# An antibody Fv against a lipoyl-binding domain

The starting design was an antibody Fv set against the strands and loops of a lipoyl-binding domain-containing protein from Candidatus Acetothermia bacterium. All structures and changes in binding described here were computed, and none was checked by experiment.

Target sequence: MSEENDKYLHLPDLGEVDEVTIVEWLKGEGESFAVGDDLVEVETEKTTFIVDAPAAGRIERILRRAGEKACTGDRLAELTSQL

Starting design: VH: EVQLQESGPSLVKPSQTLSLTCSVTGDSVSRHGWSWIRKFPGNKLEYMGYIFISGSTDYHPSLKSRISITRDTSKNQYYLQLNSVTTEDTATYYCARALQAYWGQGTSVTVSS VL: DIVLTQSPATLSVTPGDSVSLSCRASQSISFFLHWYQQKSHESPRLLIKYASSLVSGIPSRFSGSGSGTDFTLSINSVETEDFGMYFCQQALDLPVTFGGGTKLEIK

Structure prediction before any mutation:
Amino acid sequence: MSEENDKYLHLPDLGEVDEVTIVEWLKGEGESFAVGDDLVEVETEKTTFIVDAPAAGRIERILRRAGEKACTGDRLAELTSQL
Amino acid sequence: EVQLQESGPSLVKPSQTLSLTCSVTGDSVSRHGWSWIRKFPGNKLEYMGYIFISGSTDYHPSLKSRISITRDTSKNQYYLQLNSVTTEDTATYYCARALQAYWGQGTSVTVSS
Amino acid sequence: DIVLTQSPATLSVTPGDSVSLSCRASQSISFFLHWYQQKSHESPRLLIKYASSLVSGIPSRFSGSGSGTDFTLSINSVETEDFGMYFCQQALDLPVTFGGGTKLEIK
């Protein structure tokens, strides 16, 4: 996330969890976020997690919406390439 | 209500390892990212490091060679380990949720012979 | 590291005065600037996020402005409970960094 693609927010590796369901976006399209901000709540079979921002950015477009599934490494949102 | 409480020794000798615990209530350690921040004598604040929800960590470059942040979801705690301390590590240490919200009360640590 | 310079270092005022505290960044941080208050023997308290967004529960006499490199925290009609330290924090890049603080004290 912090290394490569400034264009996308990816689902991070959550350990032994491979698939999640998107519960709720805490930032919307066009909204900016600071490093460490809560971005999206996801759930597994046992619990929920809040995906946090690895860097500052702005959401250009949400690619996985509430109720949709995602696997580790999937693109969750497109980010604005320039702040 | 989310509450964070730092605990650990108040006095550590130079060259030893400082180990601190942040105990979290009202939220799960596994649901968020968590930071350690310290305030030096003279009121200077320093970000030390952050543990992301994935378990990955970021550390301040000046501390990277001697700092470790870990967590234990079963105890709902996360930890700071700072190796090879010197008197310059004397500070009040805070845990915080994310980088700006829900700070603990702080714990004062003196590094002295 | 992005350096934040706060001025003045100390500001002595009488309750009821209106004041402005400055924070200047060594490079543009857009609006990714937060303001904290810290009173003696307390933990930092977030006042303003994103340069100008007042945190829920913070009195409306506090306001923030600025973007890029120059930021201001304003307190309209200082109350006795407002005395203490004020810090700015940049939240654009890791490591996040803090300003050196401004002490607001009673005249």
């Amino acid at each position: 996330m912090s290394e490569e693609n400034d264009k996308y927010l990816h689902l991070p590796d959550l350990g032994e969890v491979d698939e999640v369901t998107i519960v709720e976006w805490l930032k919307g399209e066009g909204e900016s976020f600071a490093v460490g901000d809560d971005l999206v709540e996801v759930e597994t079979e046992k619990t929920t997690f809040i995906v946090d921002a690895p860097a500052a950015g702005r959401i250009e477009r949400i690619l996985r919406r509430a109720g949709e599934k995602a696997c580790t490494g999937d693109r969750l949102a497109e980010l604005t390439s320039q702040l | 209500e989310v509450q964070l409480q730092e605990s650990g020794p108040s006095l550590v000798k130079p060259s030893q390892t400082l180990s601190l615990t942040c105990s979290v209530t009202g939220d799960s350690v596994s649901r968020h990212g968590w930071s350690w921040i310290r305030k030096f004598p003279g009121n200077k604040l320093e970000y030390m490091g952050y543990i992301f929800i994935s378990g990955s960590t970021d550390y301040h470059p000046s501390l990277k060679s001697r700092i470790s942040i870990t967590r234990d979801t079963s105890k709902n705690q996360y930890y700071l380990q700072l190796n090879s301390v010197t008197t310059e590590d004397t500070a009040t240490y805070y845990c915080a949720r994310a980088l700006q919200a829900y700070w603990g009360q702080g714990t004062s640590v003196t590094v002295s012979s | 590291d992005i350096v934040l310079t706060q001025s003045p270092a100390t500001l002595s005022v009488t309750p009821g005065d209106s004041v402005s505290l400055s924070c200047r960044a060594s490079q543009s941080i857009s609006f990714f600037l937060h303001w904290y208050q810290q009173k003696s023997h307390e933990s930092p308290r977030l006042l303003i996020k994103y340069a100008s967004s007042l945190v829920s529960g913070i009195p409306s006499r506090f306001s923030g402005s600025g973007s890029g490199t120059d930021f201001t925290l304003s307190i309209n009609s200082v109350e006795t409970e407002d005395f203490g330290m004020y810090f700015c924090q940049q939240a654009l890049d890791l490591p996040v960094t803090f300003g050196g603080g401004t002490k607001l004290e009673i005249k």

Residues are numbered sequentially along each chain, not by an antibody scheme. Heavy-chain Arg31 formed a salt bridge with target Glu41, a hydrogen bond to target Thr48 and a backbone-to-backbone hydrogen bond with target Ile50. Heavy-chain His32, Phe52 and Ile53 covered much of the target stretch from Phe49 to Pro54, while heavy-chain Tyr50 and Gln100 hydrogen-bonded to target Asp52 and Asp37, respectively.

Target Val35 lay between heavy-chain Leu99 and light-chain Leu94, its backbone hydrogen-bonded to that of light-chain Ala91. Light-chain Phe31 and Phe32 sat by target Ser32, and light-chain Tyr50 rested on target Phe33 while hydrogen-bonding to target Lys27 and Asp37. Each candidate was compared with its parent, the best design up to that point.

1. Light-chain V96I left predicted affinity essentially unchanged. Valine at this CDR-L3 position only grazed target Val35, and isoleucine did the same. The extra carbon found no new packing, and the parent was kept.

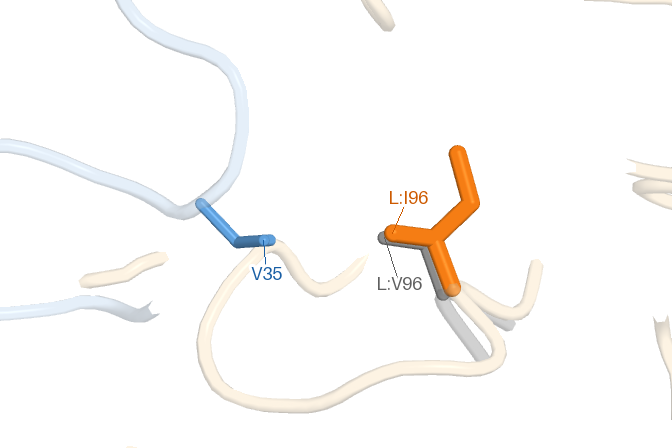
Light-chain V96I beside target Val35, with the old side chain in gray, the new one in orange and the target in blue. Here and below, any dashes link polar atoms that lie close in one sampled model; some don't hold up in repeat predictions, and the text doesn't count them.

2. With light-chain F32T, predicted affinity fell sharply. The phenylalanine in CDR-L1 had lain across target Ser32, Phe33, Ala34, Ala56 and Leu83. The candidate could not be placed reliably on the target, probably because a small, partly polar threonine cannot cover this broad, mostly nonpolar patch.

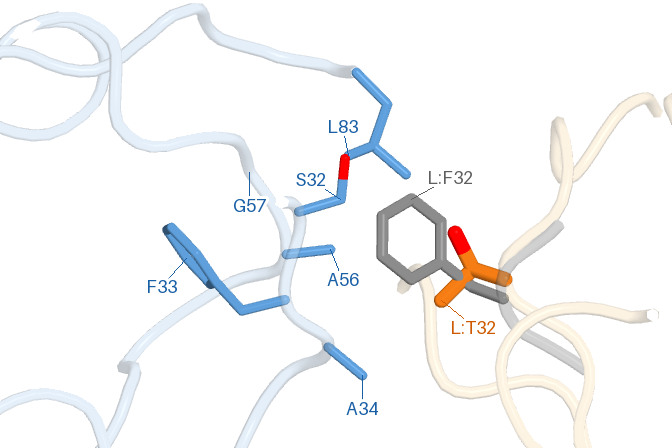
Light-chain F32T with target Ser32, Phe33, Ala34, Ala56 and Leu83.

3. Heavy-chain Q100N raised predicted affinity. Glutamine in CDR-H3 had hydrogen-bonded to target Asp37, whereas asparagine, one methylene shorter, scarcely reached it. The contacts do not explain the gain, though the shorter amide may have fitted the loop better. This candidate became the parent.

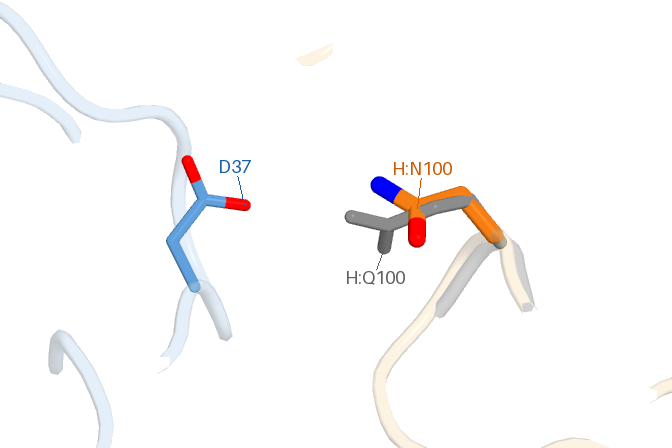
Heavy-chain Q100N beside target Asp37.

4. Heavy-chain S54E lowered predicted affinity. The CDR-H2 serine had sat at the fringe of the interface, just meeting target Pro12 and Asp13. No dependable pose emerged for the candidate, but repulsion between the new carboxylate and target Asp13 is a plausible cause.

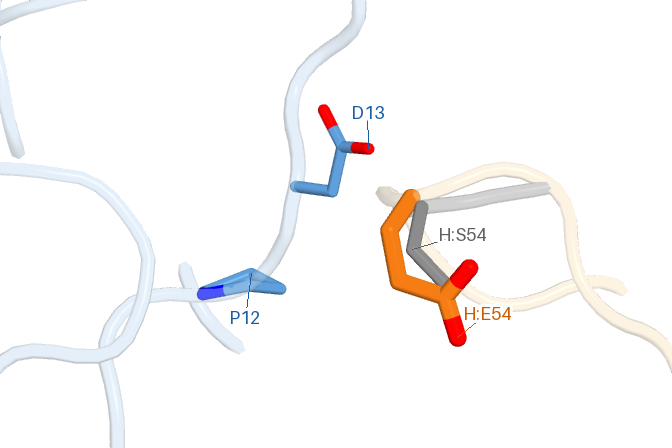
Heavy-chain S54E near target Pro12 and Asp13.

5. After light-chain L92F, predicted affinity fell. Leucine in CDR-L3 had brushed target Ala56 and Leu83, and phenylalanine added only a glancing contact with target Val35. The ring apparently brought bulk without finding a surface to lie against.

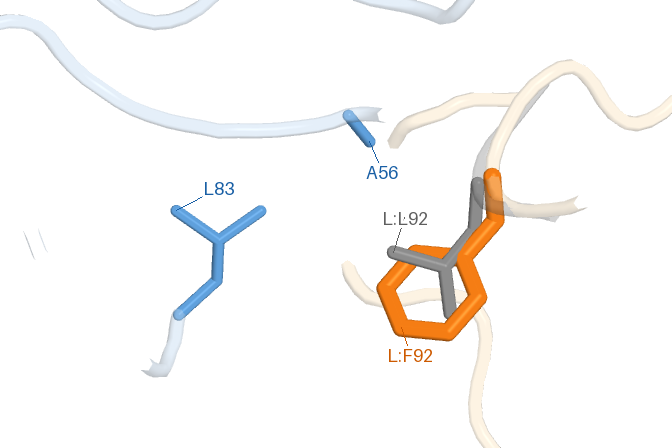
Light-chain L92F with target Ala56 and Leu83.

6. Heavy-chain Y50R brought a fall in predicted affinity. In place of the CDR-H2 tyrosine's packing and hydrogen bond with target Asp52, arginine formed a salt bridge to that residue and a hydrogen bond to the backbone of target Ala53. The light chain also gained contacts with target Ala34 and Val35. However, heavy-chain Ile53 lost both its packing and its backbone hydrogen bond with target Asp52, and that disturbance may have outweighed the new ion pair.

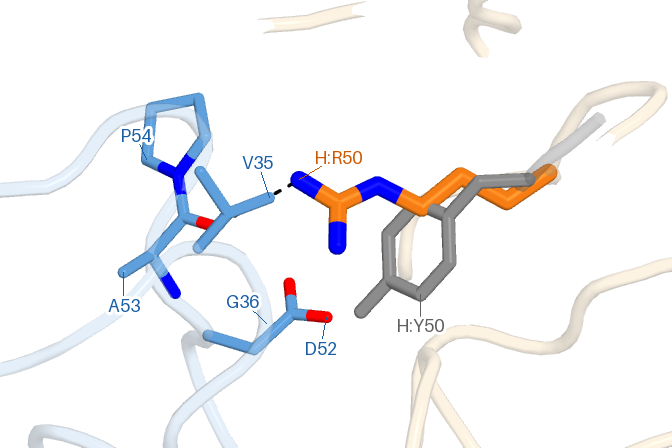
Heavy-chain Y50R with target Val35, Gly36, Asp52, Ala53 and Pro54.

7. On mutation of CDR-H3 by heavy-chain N100V, predicted affinity dropped steeply. Asparagine had made only marginal contact with target Asp37, yet valine left no trustworthy model of the complex. Since both amides had been accommodated, the position may need a polar side chain beside the carboxylate, or one that does not branch close to the backbone.

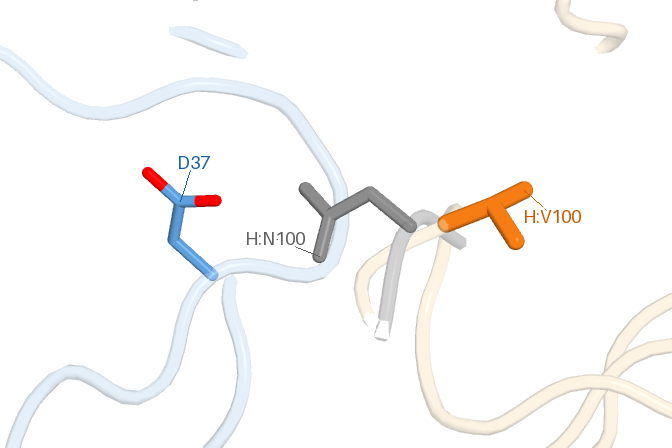
Heavy-chain N100V beside target Asp37.

8. Heavy-chain H32R caused a large fall in predicted affinity. Histidine in CDR-H1 had rested against target Ile50, and with arginine the binding geometry became uncertain. A compact ring probably suited that hydrocarbon surface better than a long, charged side chain.

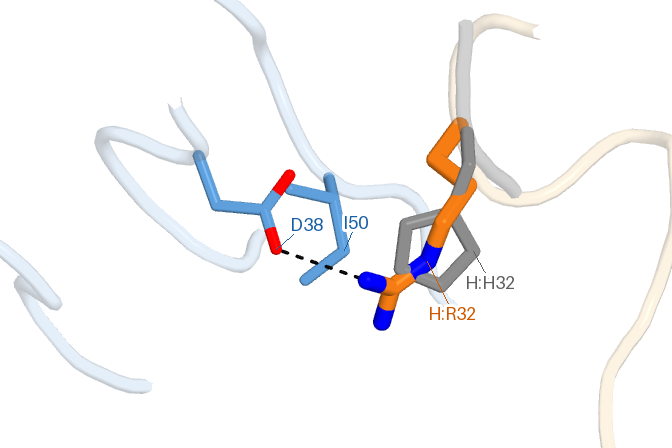
Heavy-chain H32R with target Asp38 and Ile50.

9. Light-chain F32R sent predicted affinity far below the parent's. The ring spanning target Phe33, Ala34, Ala56 and their neighbors was gone, and no reliable contacts could be assigned to arginine. Size alone was evidently not enough, perhaps because a charge is costly to bury on this patch.

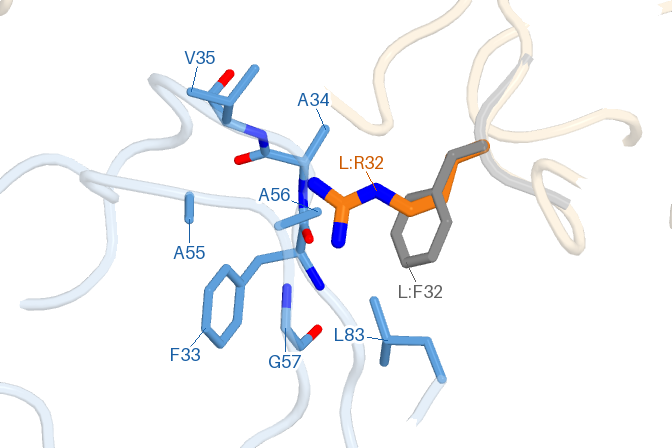
Light-chain F32R laid onto the parent's pose, with target Phe33, Ala34, Ala56 and Leu83.

10. With light-chain L92Y, predicted affinity declined. Leucine's faint contacts with target Ala56 and Leu83 gave way to faint ones with target Val35 and Ala56, and heavy-chain Ile53 lost its backbone hydrogen bond to target Asp52. Together with the phenylalanine result, this suggested that the position accommodated aromatic rings poorly.

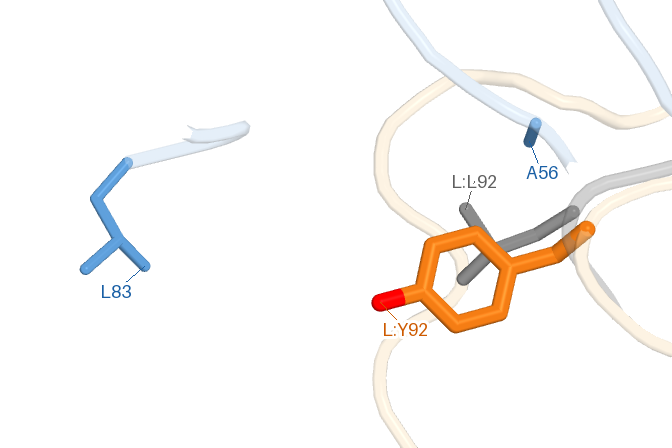
Light-chain L92Y with target Ala56 and Leu83.

11. Light-chain V96Y lowered predicted affinity greatly. Valine had only just reached target Val35, and the tyrosine candidate had no well-defined placement. As isoleucine had been tolerated, there was probably room for one more carbon but not for a phenol ring.

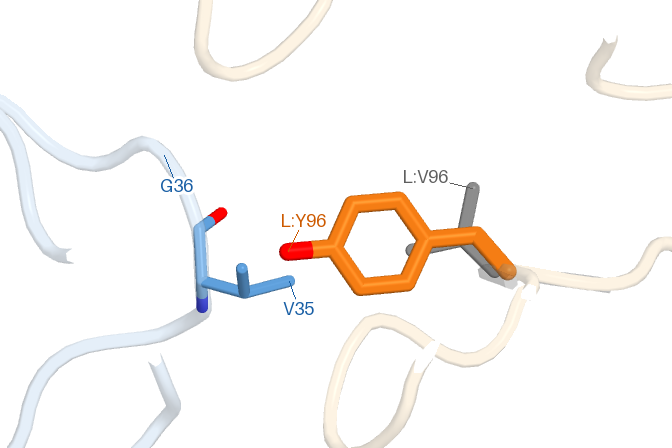
Light-chain V96Y laid onto the parent's pose, with target Val35 and Gly36.

12. For heavy-chain S30D, predicted affinity fell a long way. The CDR-H1 serine had merely skimmed target Phe49, a contact too slight to explain the loss, and the candidate's pose was unresolved. Added negative charge may have been unwelcome on the heavy-chain side, which faced several acidic target residues.

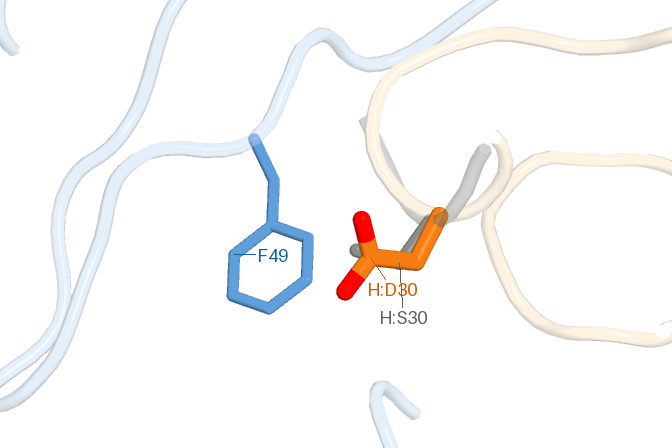
Heavy-chain S30D beside target Phe49.

13. Light-chain F32S produced a steep fall in predicted affinity. Serine offered little to replace the ring's packing around target Phe33, Ala34 and Ala56, and the complex could not be modelled with confidence. Like threonine and arginine, it pointed to a need for a broad nonpolar face here.

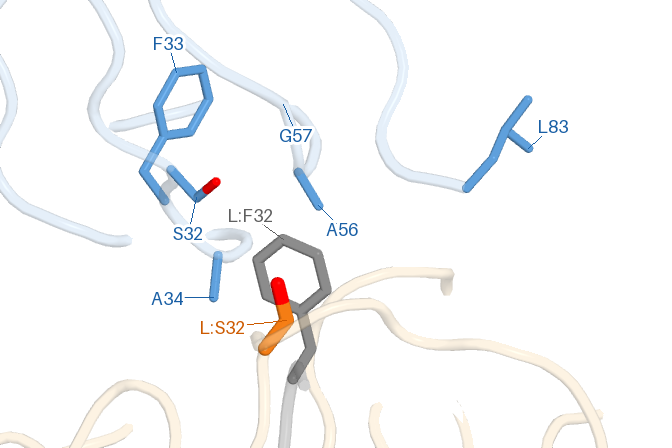
Light-chain F32S with target Ser32, Phe33, Ala34, Ala56 and Leu83.

14. Light-chain A91G reduced predicted affinity. The CDR-L3 alanine had shared a backbone hydrogen bond with target Val35. Glycine can in principle make the same bond, but the candidate's position on the target was uncertain. Removing the methyl group may have loosened the loop that held the backbone in register.

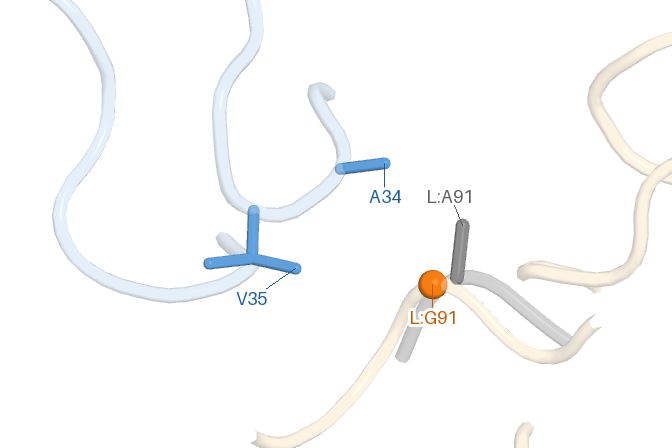
Light-chain A91G with target Ala34 and Val35.

15. With light-chain F31E, predicted affinity rose sharply. Phenylalanine in CDR-L1 had simply leaned on target Ser32, whereas glutamate hydrogen-bonded to it and formed a salt bridge with target Arg58. This apparently outweighed the loss of packing between heavy-chain Tyr50 and target Asp52, and between heavy-chain Ile53 and target Ile50. The positive partner probably explains why an acid fared better here than on the heavy chain. The mutation joined heavy-chain Q100N in the new parent.

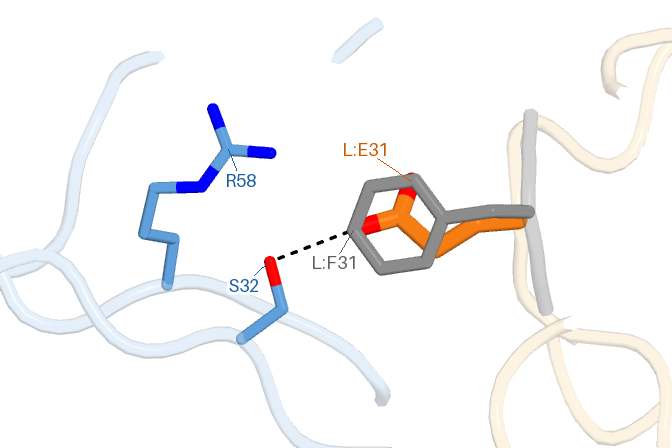
Light-chain F31E with target Ser32 and Arg58.

16. Light-chain F32Y made predicted affinity fall. Tyrosine kept the ring's contacts with target Ser32, Phe33, Ala34 and Ala56, packed against target Gln82, and hydrogen-bonded to that residue and the backbone of target Gly57. Light-chain Leu92 also gained a backbone hydrogen bond with target Ala56. These contacts do not account for the decline, although stripping water from the hydroxyl may have cost more than its bonds returned.

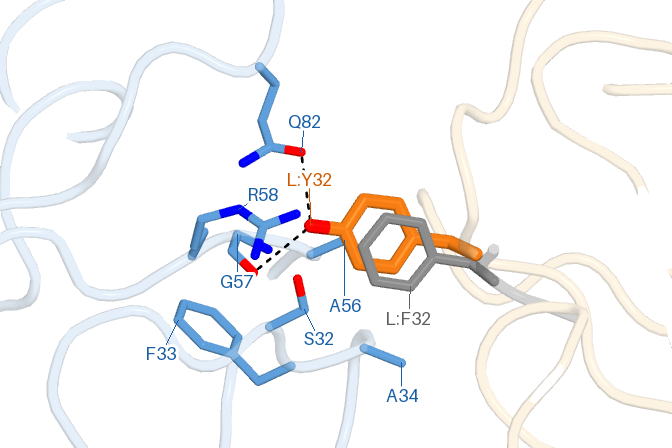
Light-chain F32Y with target Ser32, Phe33, Ala34, Ala56, Gly57 and Gln82.

17. After heavy-chain S30R, predicted affinity held about level. Where serine had hardly met target Phe49, arginine lay against it and hydrogen-bonded to the backbone of target Leu14. The cost of ordering a flexible side chain may have cancelled these gains, and serine was retained.

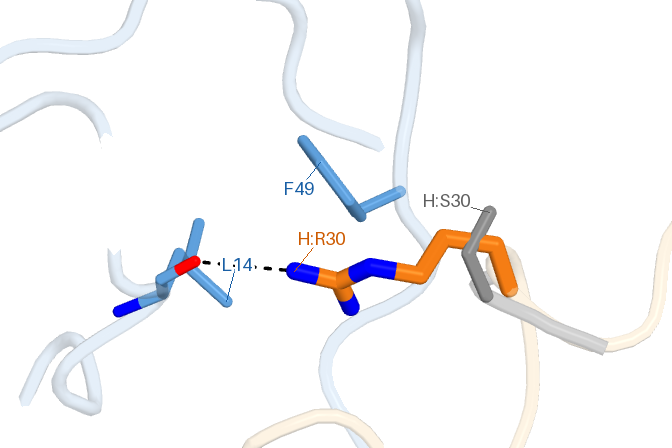
Heavy-chain S30R with target Leu14 and Phe49.

18. Heavy-chain I53V/A98S gave a large rise in predicted affinity. In CDR-H2, valine kept the packing against target Phe49 and Asp52 and the backbone hydrogen bond to the latter, while trading contact with target Leu14 for Ile50. In CDR-H3, alanine had only grazed target Gly36, but serine hydrogen-bonded to its backbone. Heavy-chain Tyr50 regained its packing on target Asp52, and light-chain Leu92 formed a backbone hydrogen bond with target Ala56. A closer fit and the added polar bonds may both have helped, but neither mutation was tried alone. Both were kept.

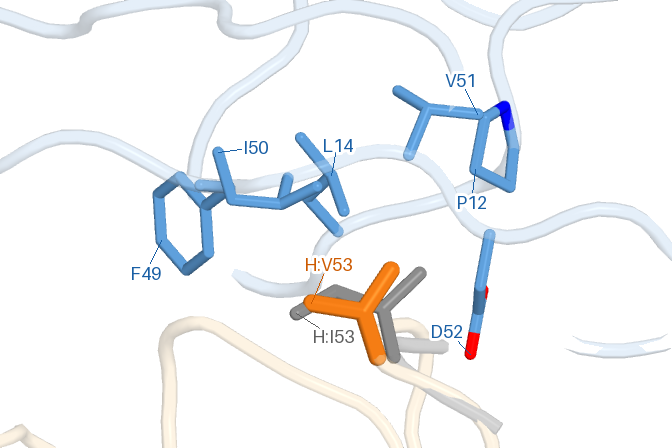
Heavy-chain I53V with target Leu14, Phe49, Ile50, Val51 and Asp52.

The last candidate was the best overall. It carried heavy-chain I53V/A98S/Q100N and light-chain F31E, its interface was modelled with confidence, and its predicted affinity stood far above that of the starting design.

Final design: VH: EVQLQESGPSLVKPSQTLSLTCSVTGDSVSRHGWSWIRKFPGNKLEYMGYIFVSGSTDYHPSLKSRISITRDTSKNQYYLQLNSVTTEDTATYYCARSLNAYWGQGTSVTVSS VL: DIVLTQSPATLSVTPGDSVSLSCRASQSISEFLHWYQQKSHESPRLLIKYASSLVSGIPSRFSGSGSGTDFTLSINSVETEDFGMYFCQQALDLPVTFGGGTKLEIK

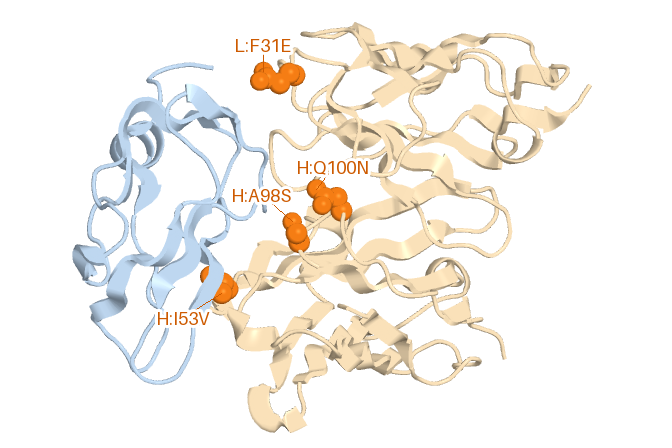
The final complex, with the target in pale blue, the binder in pale orange and the mutated side chains as orange spheres.

On the light chain, the predictions favored phenylalanine at position 32, covering the patch around target Phe33, Ala34 and Ala56; even tyrosine fell short. Beside it they favored glutamate at position 31, paired with target Ser32 and Arg58. Around target Val35 they preferred aliphatic residues: alanine at light-chain 91, leucine at 92, and valine or isoleucine at 96.

On the heavy chain, they favored histidine at 32 against target Ile50, tyrosine at 50 against target Asp52, and asparagine at 100 near target Asp37. Heavy-chain Val53 and Ser98 were favored as a pair, one packing along the target strand and the other bonding to the backbone of target Gly36. Heavy-chain Arg31, Phe52 and Leu99 and light-chain Tyr50 and Leu94 made the same contacts in the first and final designs, but were never varied.

The predictions argued against small or charged replacements for light-chain Phe32, aromatic rings at light-chain 92 and 96, and glycine at light-chain 91. On the heavy chain they disfavored acids at 30 and 54, arginine at 32 and 50, and valine at 100. Extra contacts alone were a poor guide to predicted affinity, and the matching of size and polarity to each patch of the target appeared to matter more.